# A nanobody against ribosomal protein uL18

The starting design is a 121-residue nanobody that sits across helices and neighboring loops of the large ribosomal subunit protein uL18 from the Patescibacteria group. All structures here are computed models, and the binding outcomes are predicted from them, not measured.

Target sequence: MLKRYFNSQQRRKVSTRMKIKKHSVLPRLSVFRSNKYMSAQIIDDKKGVTIAGARDKSAETVGTQIATAAIKAGIKKIVFDRGSYQYHGRVKQLADAARKAGLKF

Starting nanobody: EVQLVESGGGVVQPGRSLRLSCAASGFTISSYYMHWVRQAPGKGLEWIGNIRPDGSTYYNPSLKSLVTISRDDSTNTLYLQMNSLRAEDTAIYYCARQDDDDDGAYATIYWGKGTLVTVSS

Co-folded model of the target and the binder:
């Protein structure tokens, strides 16, 4: 096994780029599923605030509504947080719709 | 300098079709996700759809039967075809470029100034 990291290389990038700070703290796309509805929200965990939210019967609609809000807020990359749900069915449909609308994860 | 200039808006009667244009300069539109977004009076933004570099399109499910997005790479122009217009389609229509070159969580979204479509009998 070989260590490939140099903290000094990362520090030099940080000293010249504010973007590394944004990269290390990605907003989270958190989903919730009930019997009839899908809900999602984009959360900035560092500030503890919800940037956007959506709720609808259609997982596709929730995904595109969340992506719309992300585009408005200038968010392109997130971490998908499906919680304890499996990645299929309505959870996958929501994620797929968000990706098709341009959100990266 | 990146510029996006929408045109083709105006007053149209319900049931008619309308094609909007978005002339792009300072970049090649086929290299980016290009979006159409609208905002009705007193409402939030509503995403209409996008076209990707490979030419594929994706639409808001609530609108997908009513709209078609295309582009002409030779004129660097994005289009939005809207059919069977209704009063609820009255809005300012914007094109937007999503910048995928940035490696951060946030991207610069370049917005046009918008073009007003009024559907009125």
């Amino acid at each position: 096994m070989l260590k490939r990291y140099f903290n000094s290389q990362q520090r030099r990038k940080v000293s010249t780029r504010m973007k590394i700070k944004k990269h290390s703290v990605l907003p989270r796309l958190s989903v919730f599923r009930s019997n009839k509805y899908m809900s999602a929200q984009i959360i900035d965990d560092k500030k503890g605030v919800t940037i956007a939210g959506a709720r609808d019967k259609s997982a596709e609609t929730v995904g595109t509504q969340i992506a719309t809000a992300a585009i408005k807020a200038g968010i392109k990359k997130i971490v998908f947080d499906r919680g304890s749900y499996q990645y299929h069915g309505r959870v996958k449909q929501l994620a797929d719709a968000a990706r098709k609308a341009g959100l990266k994860f | 300098e990146v510029q996006l200039v929408e045109s083709g808006g105006g007053v149209v009667q319900p049931g008619r079709s309308l094609r909007l244009s978005c002339a792009a300069s300072g970049f090649t539109i086929s290299s980016y996700y290009m979006h159409w977004v609208r905002q009705a009076p007193g409402k939030g933004l509503e995403w209409i759809g996008n076209i990707r570099p490979d030419g594929s399109t994706y639409y808001n499910p609530s609108l997908k039967s009513l709209v078609t997005i295309s582009r002409d790479d030779s004129t660097n122009t994005l289009y939005l075809q809207m059919n069977s217009l209704r009063a609820e389609d009255t809005a300012i229509y914007y094109c937007a470029r999503q910048d995928d070159d940035d490696d951060g969580a946030y991207a610069t979204i370049y917005w046009g100034k918008g073009t007003l479509v009024t559907v009125s009998s």

Numbering is sequential along each chain and follows no antibody scheme.

The binder's framework lies against the helices: L45 meets target K72, W47 covers target T64, T68 and A101, and P61 touches target E60 and T64. Binder W111 and H35 share target I71. In CDR2, N50 and R52 hydrogen-bond to the backbone of target K100, while CDR3 runs along the target loop from G74 to K77.

Each step mutates the best design so far, called the reference, and is compared with it.

## The CDR3 tip and binder R52

Step 1 combines R52K and G104P. Binder R52 both rests on target K100 and bonds to its backbone, while binder G104 grazes target K76 and K77. Relative to the reference, the pair is predicted to disfavor complex formation. The variant has no reliable pose, so its contacts are unknown. Lysine may fail to reproduce arginine's hydrogen bonding, or proline may constrain the loop.

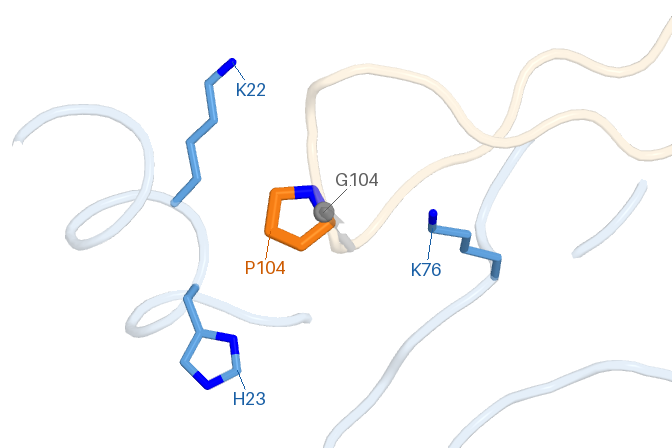
G104P near target K22, H23 and K76, with the old side chain gray, the new one orange and target residues blue. Only one of the repeated predictions is pictured each time, with dashes for its possible hydrogen bonds; the text counts only contacts that most of the models share.

Step 2 pairs G104S, at the same lightly touching glycine, with A105V. Binder A105 makes backbone-to-backbone hydrogen bonds with target K76 and K77. Benchmarked against the reference, the variant ranks lower for predicted binding, and its placement is uncertain. A branched valine might crowd the paired backbones, but the serine could also be responsible.

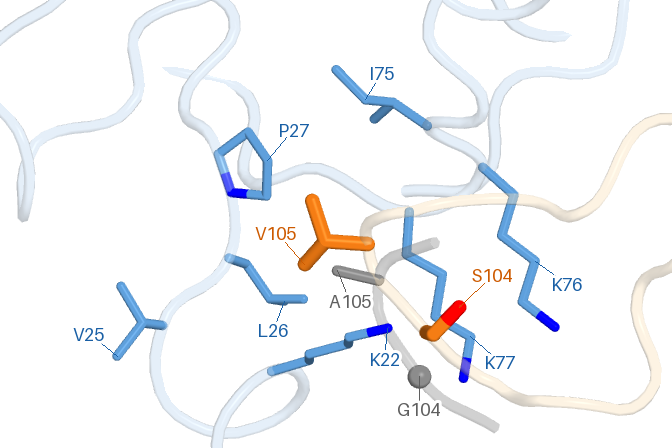
A105V and G104S, laid onto the reference pose near target L26, K76 and K77.

Step 3 makes G104S alone, beside target K76 and K77. When it is modeled, the complex is destabilized and no dependable pose emerges. Serine is therefore enough to cause a loss in this background, perhaps because the starting loop benefits from glycine's flexibility.

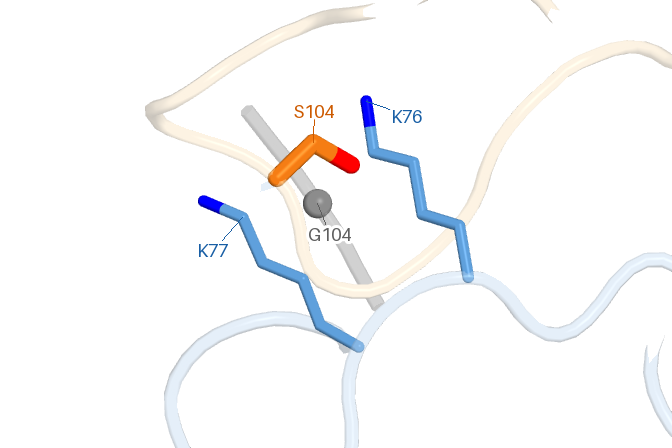
G104S, laid onto the reference pose beside target K76 and K77.

## The patch around target K100 and G102

Step 4, Y58E, replaces a CDR2 tyrosine that lies against target K100. The swap is expected to leave a weaker binder, and the model cannot place it with confidence. Although glutamate complements lysine's charge, an aromatic ring may offer a better surface for the hydrocarbon part of that side chain.

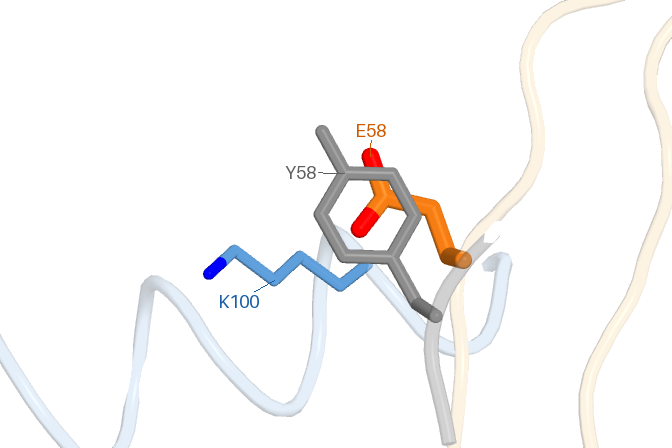
Y58E beside target K100.

Step 5 brings Q98R and T108I into CDR3. Binder Q98 touches target G102 and hydrogen-bonds to its backbone, whereas binder T108 has no lasting contact. Predicted binding is diminished in this mutant, and its contacts are unresolved. Arginine may be unwelcome on such a lysine-rich surface, although its effect cannot be separated from the isoleucine's.

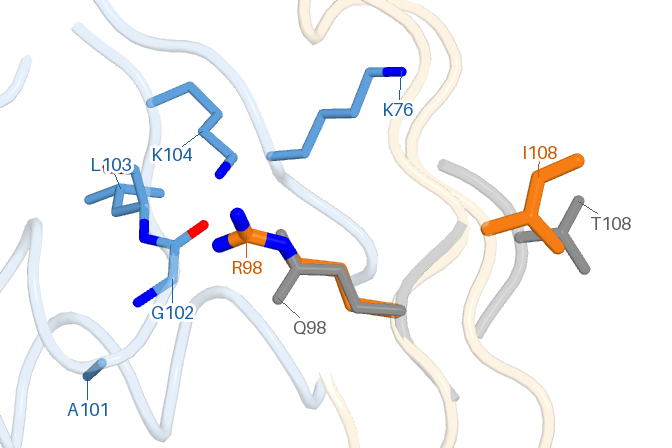
Q98R and T108I, laid onto the reference pose near target K76, G102 and K104.

Step 6, Q98L, changes only the glutamine that bonds to target G102. In the model, it seems to disfavor complex formation, leaving no clear pose. Leucine is similar in size but has no side-chain hydrogen-bonding group. Both results at this position are consistent with a preference for a neutral amide against the target backbone.

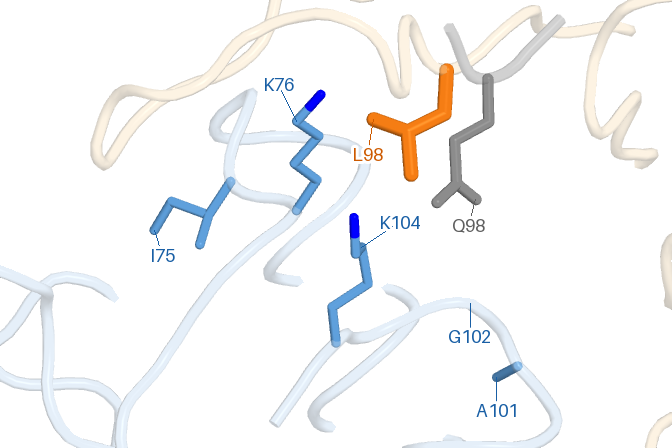
Q98L near target A101, G102 and K104.

Step 7 combines N50S and Y58W, altering both the asparagine that bonds to target K100 and the ring that leans on it. The variant ranks below the reference for predicted binding and has no trustworthy placement. Serine may be too short to keep the bond, or tryptophan too bulky for the site.

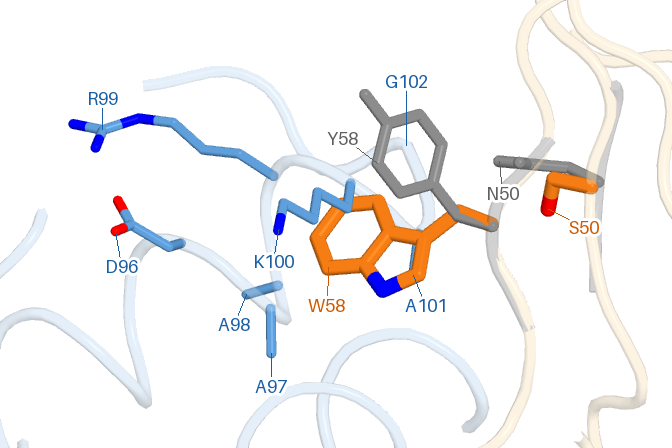
N50S and Y58W, laid onto the reference pose near target R99, K100 and A101.

## CDR3 along target G74 to K77

Step 8 introduces D103W and Y106I. Binder D103 brushes target H23, K76 and K77, and binder Y106 lies on target G74 and I75. Swapping in both is predicted to weaken binding, with the new contacts undetermined. Plausible causes are the loss of an acid near lysines and the loss of a broad ring against the loop.

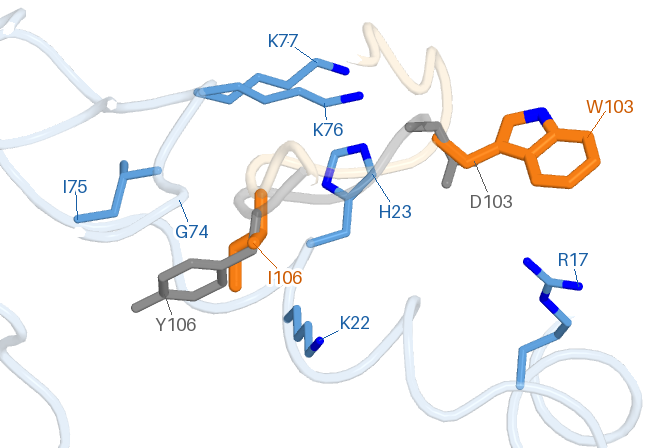
D103W and Y106I, laid onto the reference pose near target H23, G74, I75 and K76.

Step 9 is D102E, at a binder residue whose backbone hydrogen-bonds to target K76. The modeled complex is destabilized and lacks a well-defined pose. Since the charge is unchanged, the extra methylene may disturb the loop's shape, as aspartate often supports tight turns better than glutamate.

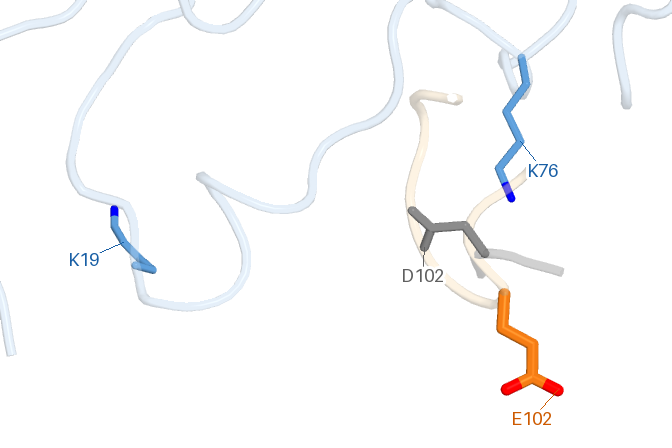
D102E near target K19 and K76.

Step 10 joins N50D in CDR2 with Y106Q in CDR3. The asparagine bonds to target K100, and the tyrosine covers target G74 and I75. Computed binding is diminished, and the variant cannot be reliably positioned. Aspartate lacks asparagine's hydrogen-bond donor and glutamine lacks tyrosine's flat face, so either could matter.

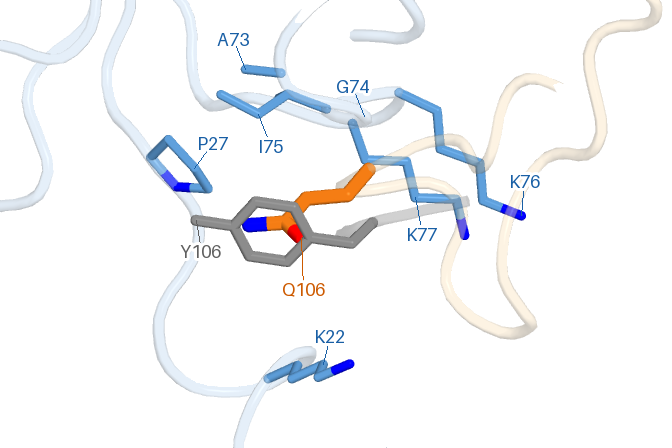
Y106Q, laid onto the reference pose near target P27, G74 and I75.

Step 11, Y106V, changes just the ring over target G74 and I75. Relative to the reference, it is predicted to disfavor complex formation, again without a credible pose. Valine is hydrophobic but short, which suggests that reach or aromatic shape matters here. The variants containing isoleucine and glutamine agree with that reading.

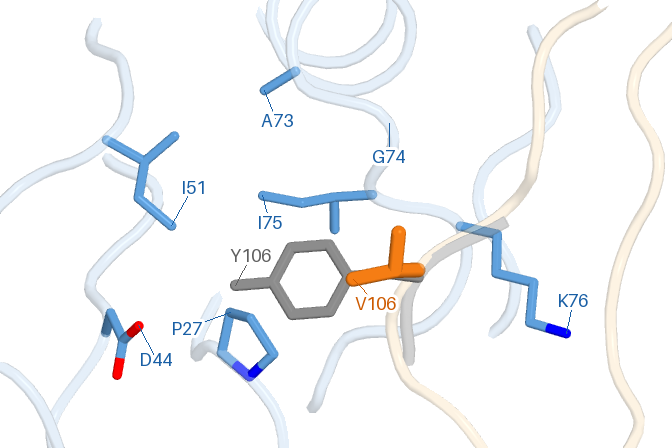
Y106V near target P27, I51, G74 and I75.

## CDR2 and its outer edge

Step 12 isolates N50S, shortening the side chain that bonds to the backbone of target K100. The variant ranks lower for predicted binding, and its geometry is uncertain. A backbone partner has little freedom to move toward a shorter side chain, so serine probably cannot keep the bond. The starting design remains the reference.

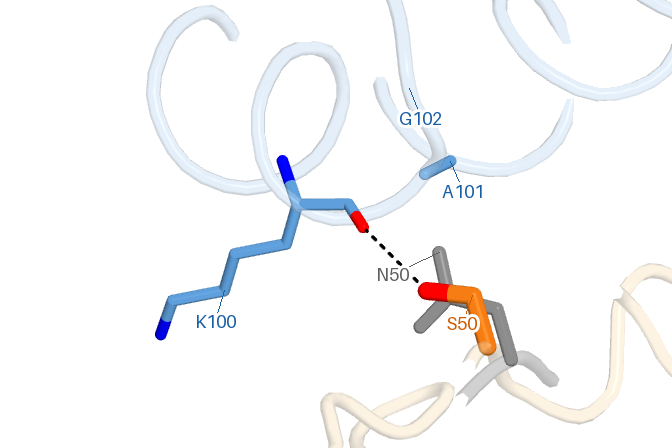
N50S near target K100, A101 and G102.

Step 13, S56K, changes a CDR2 serine with no consistent target contact. When it is modeled, the complex is stabilized, and S56K is carried forward. The lysine has no consistent contact either, although binder W47 now also rests on target K100. A small shift in seating is possible, but the contacts at the mutated site do not explain the gain.

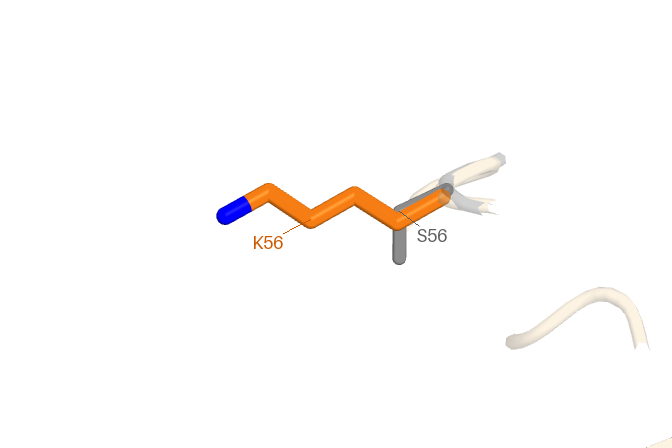
S56K, with the old binder laid onto the new pose and no target residue close enough to draw.

## CDR3 and CDR1 near target G102 and K104

Step 14 combines D100T and G104S. In the reference, binder D100 forms a salt bridge with target K104, and binder G104 skims target K22, K76 and K77. The swap is expected to give a stronger binder, and both mutations join the reference.

Binder T100 only grazes target K104, binder S104 lightly touches target K76 and K77, and binder W111 regains its starting contact with target I71. The salt bridge may have been worth little, as is common for ion pairs exposed to water. G104S was unfavorable alone in step 3, so its effect may depend on K56 or T100, or its cost may simply be outweighed. Neither new mutation can take sole credit.

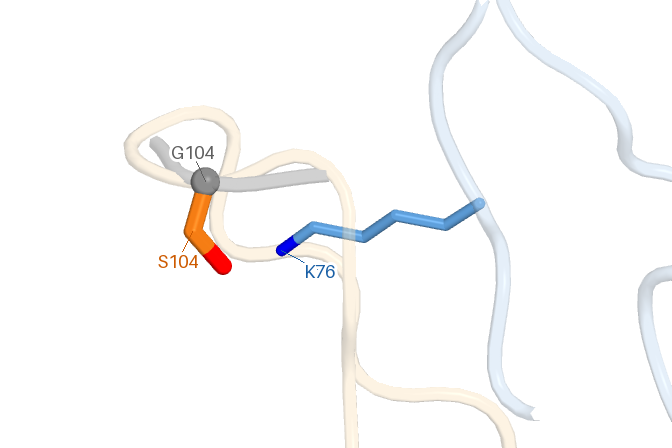
G104S beside target K76.

Step 15, Y33L, replaces a CDR1 tyrosine that presses on target G102. Predicted binding is greatly enhanced, and this mutant becomes the reference. Leucine makes only glancing contact with target G102. Elsewhere, binder H35 recovers its packing on target I71, and binder A105 loses a contact with target L26. The smaller side chain may let the nanobody settle more comfortably against the helix.

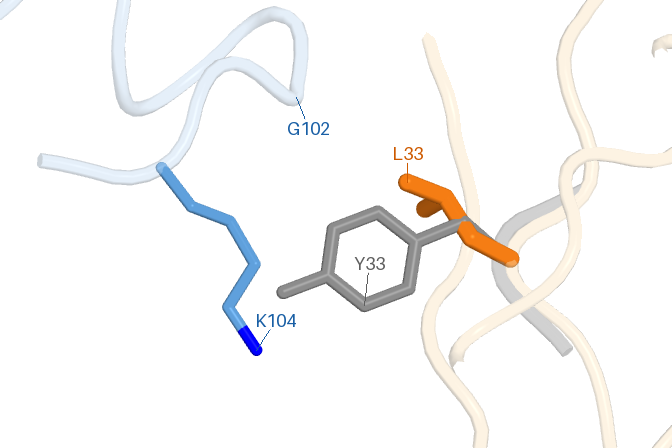
Y33L near target G102 and K104.

## The CDR2 hydrogen bonds and the CDR3 rim

Step 16 pairs R52S with S104A. Binder R52 now bonds to the backbones of target R99 and K100, while binder S104 brushes target K76 and K77. Benchmarked against the reference, the variant ranks far lower for predicted binding. Binder S52 has no stable contact, whereas A104 keeps the same light touch as serine. The lost arginine bonds are the likelier cause, although the pair does not isolate them.

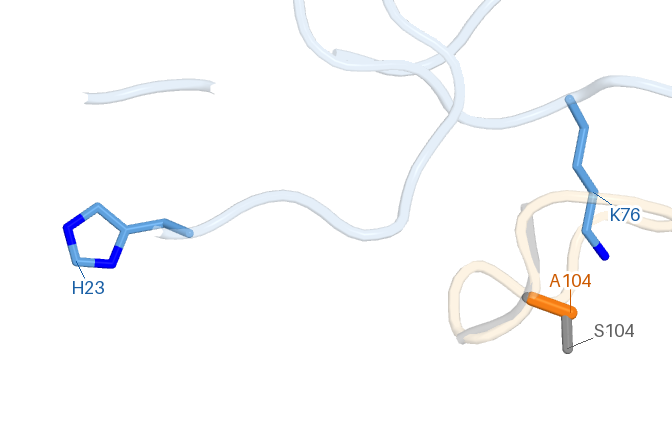
S104A near target H23 and K76.

Step 17 combines N50D and D101E. Binder N50 still bonds to the backbone of target K100, and binder D101 just reaches target K76. The modeled complex is strongly destabilized, with no reliable pose. If asparagine donates its bond to a backbone carbonyl, a charged aspartate cannot replace it, but the glutamate may contribute too.

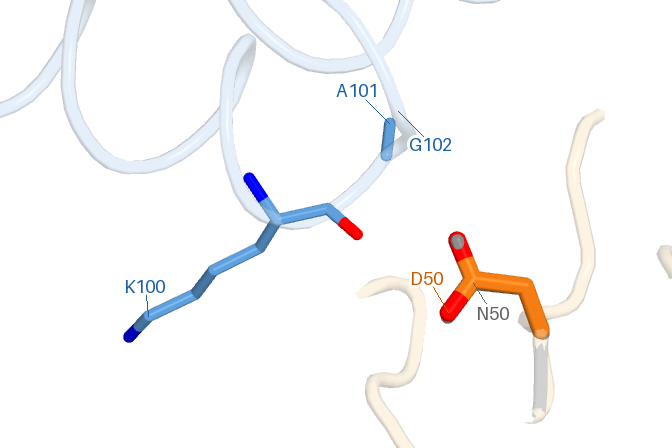
N50D, laid onto the reference pose near target K100, A101 and G102.

## The whole interface

The best design is the reference from step 15, carrying Y33L, S56K, D100T and G104S. Its predicted binding is far better than that of the start, and its interface is modeled with moderate confidence.

Final nanobody: EVQLVESGGGVVQPGRSLRLSCAASGFTISSYLMHWVRQAPGKGLEWIGNIRPDGKTYYNPSLKSLVTISRDDSTNTLYLQMNSLRAEDTAIYYCARQDTDDDSAYATIYWGKGTLVTVSS

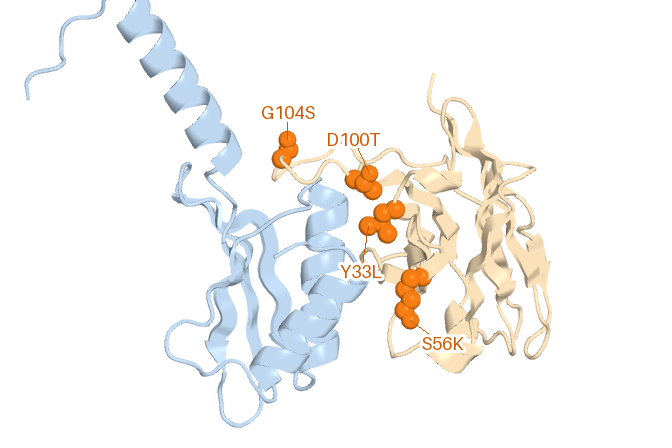
The final complex, with the target pale blue, the binder pale orange and side chains that differ from the start as orange spheres.

The predictions favor a binder that hydrogen-bonds to this target's exposed backbone. Binder N50 supplies an amide to target K100, and the long side chain of R52 reaches target R99 and K100. In CDR3, the backbone of A105 pairs with target K76 and K77, and that of A107 with target G74. Tyrosines are favored beside these bonds, with Y58 on target K100 and Y106 on target P27 and I75.

The helices are covered mainly by rings and nonpolar side chains. Binder H35, I109 and W111 gather around target I71, W47 spans target T64, T68, K100 and A101, and L45 and P61 meet target K72 and E60. These binder positions are never mutated, so their importance is inferred from contacts alone.

At the binder's margins, the predictions favor leucine over tyrosine at 33, lysine at 56, and T100 together with S104, even at the cost of a salt bridge. They argue against shortening binder N50, replacing Y58 with an acid or Y106 with a small aliphatic residue, making Q98 nonpolar, or lengthening D102, and less directly against replacing R52. Despite its many lysines, this surface appears to reward backbone hydrogen bonds and well-fitted packing more than added negative charge.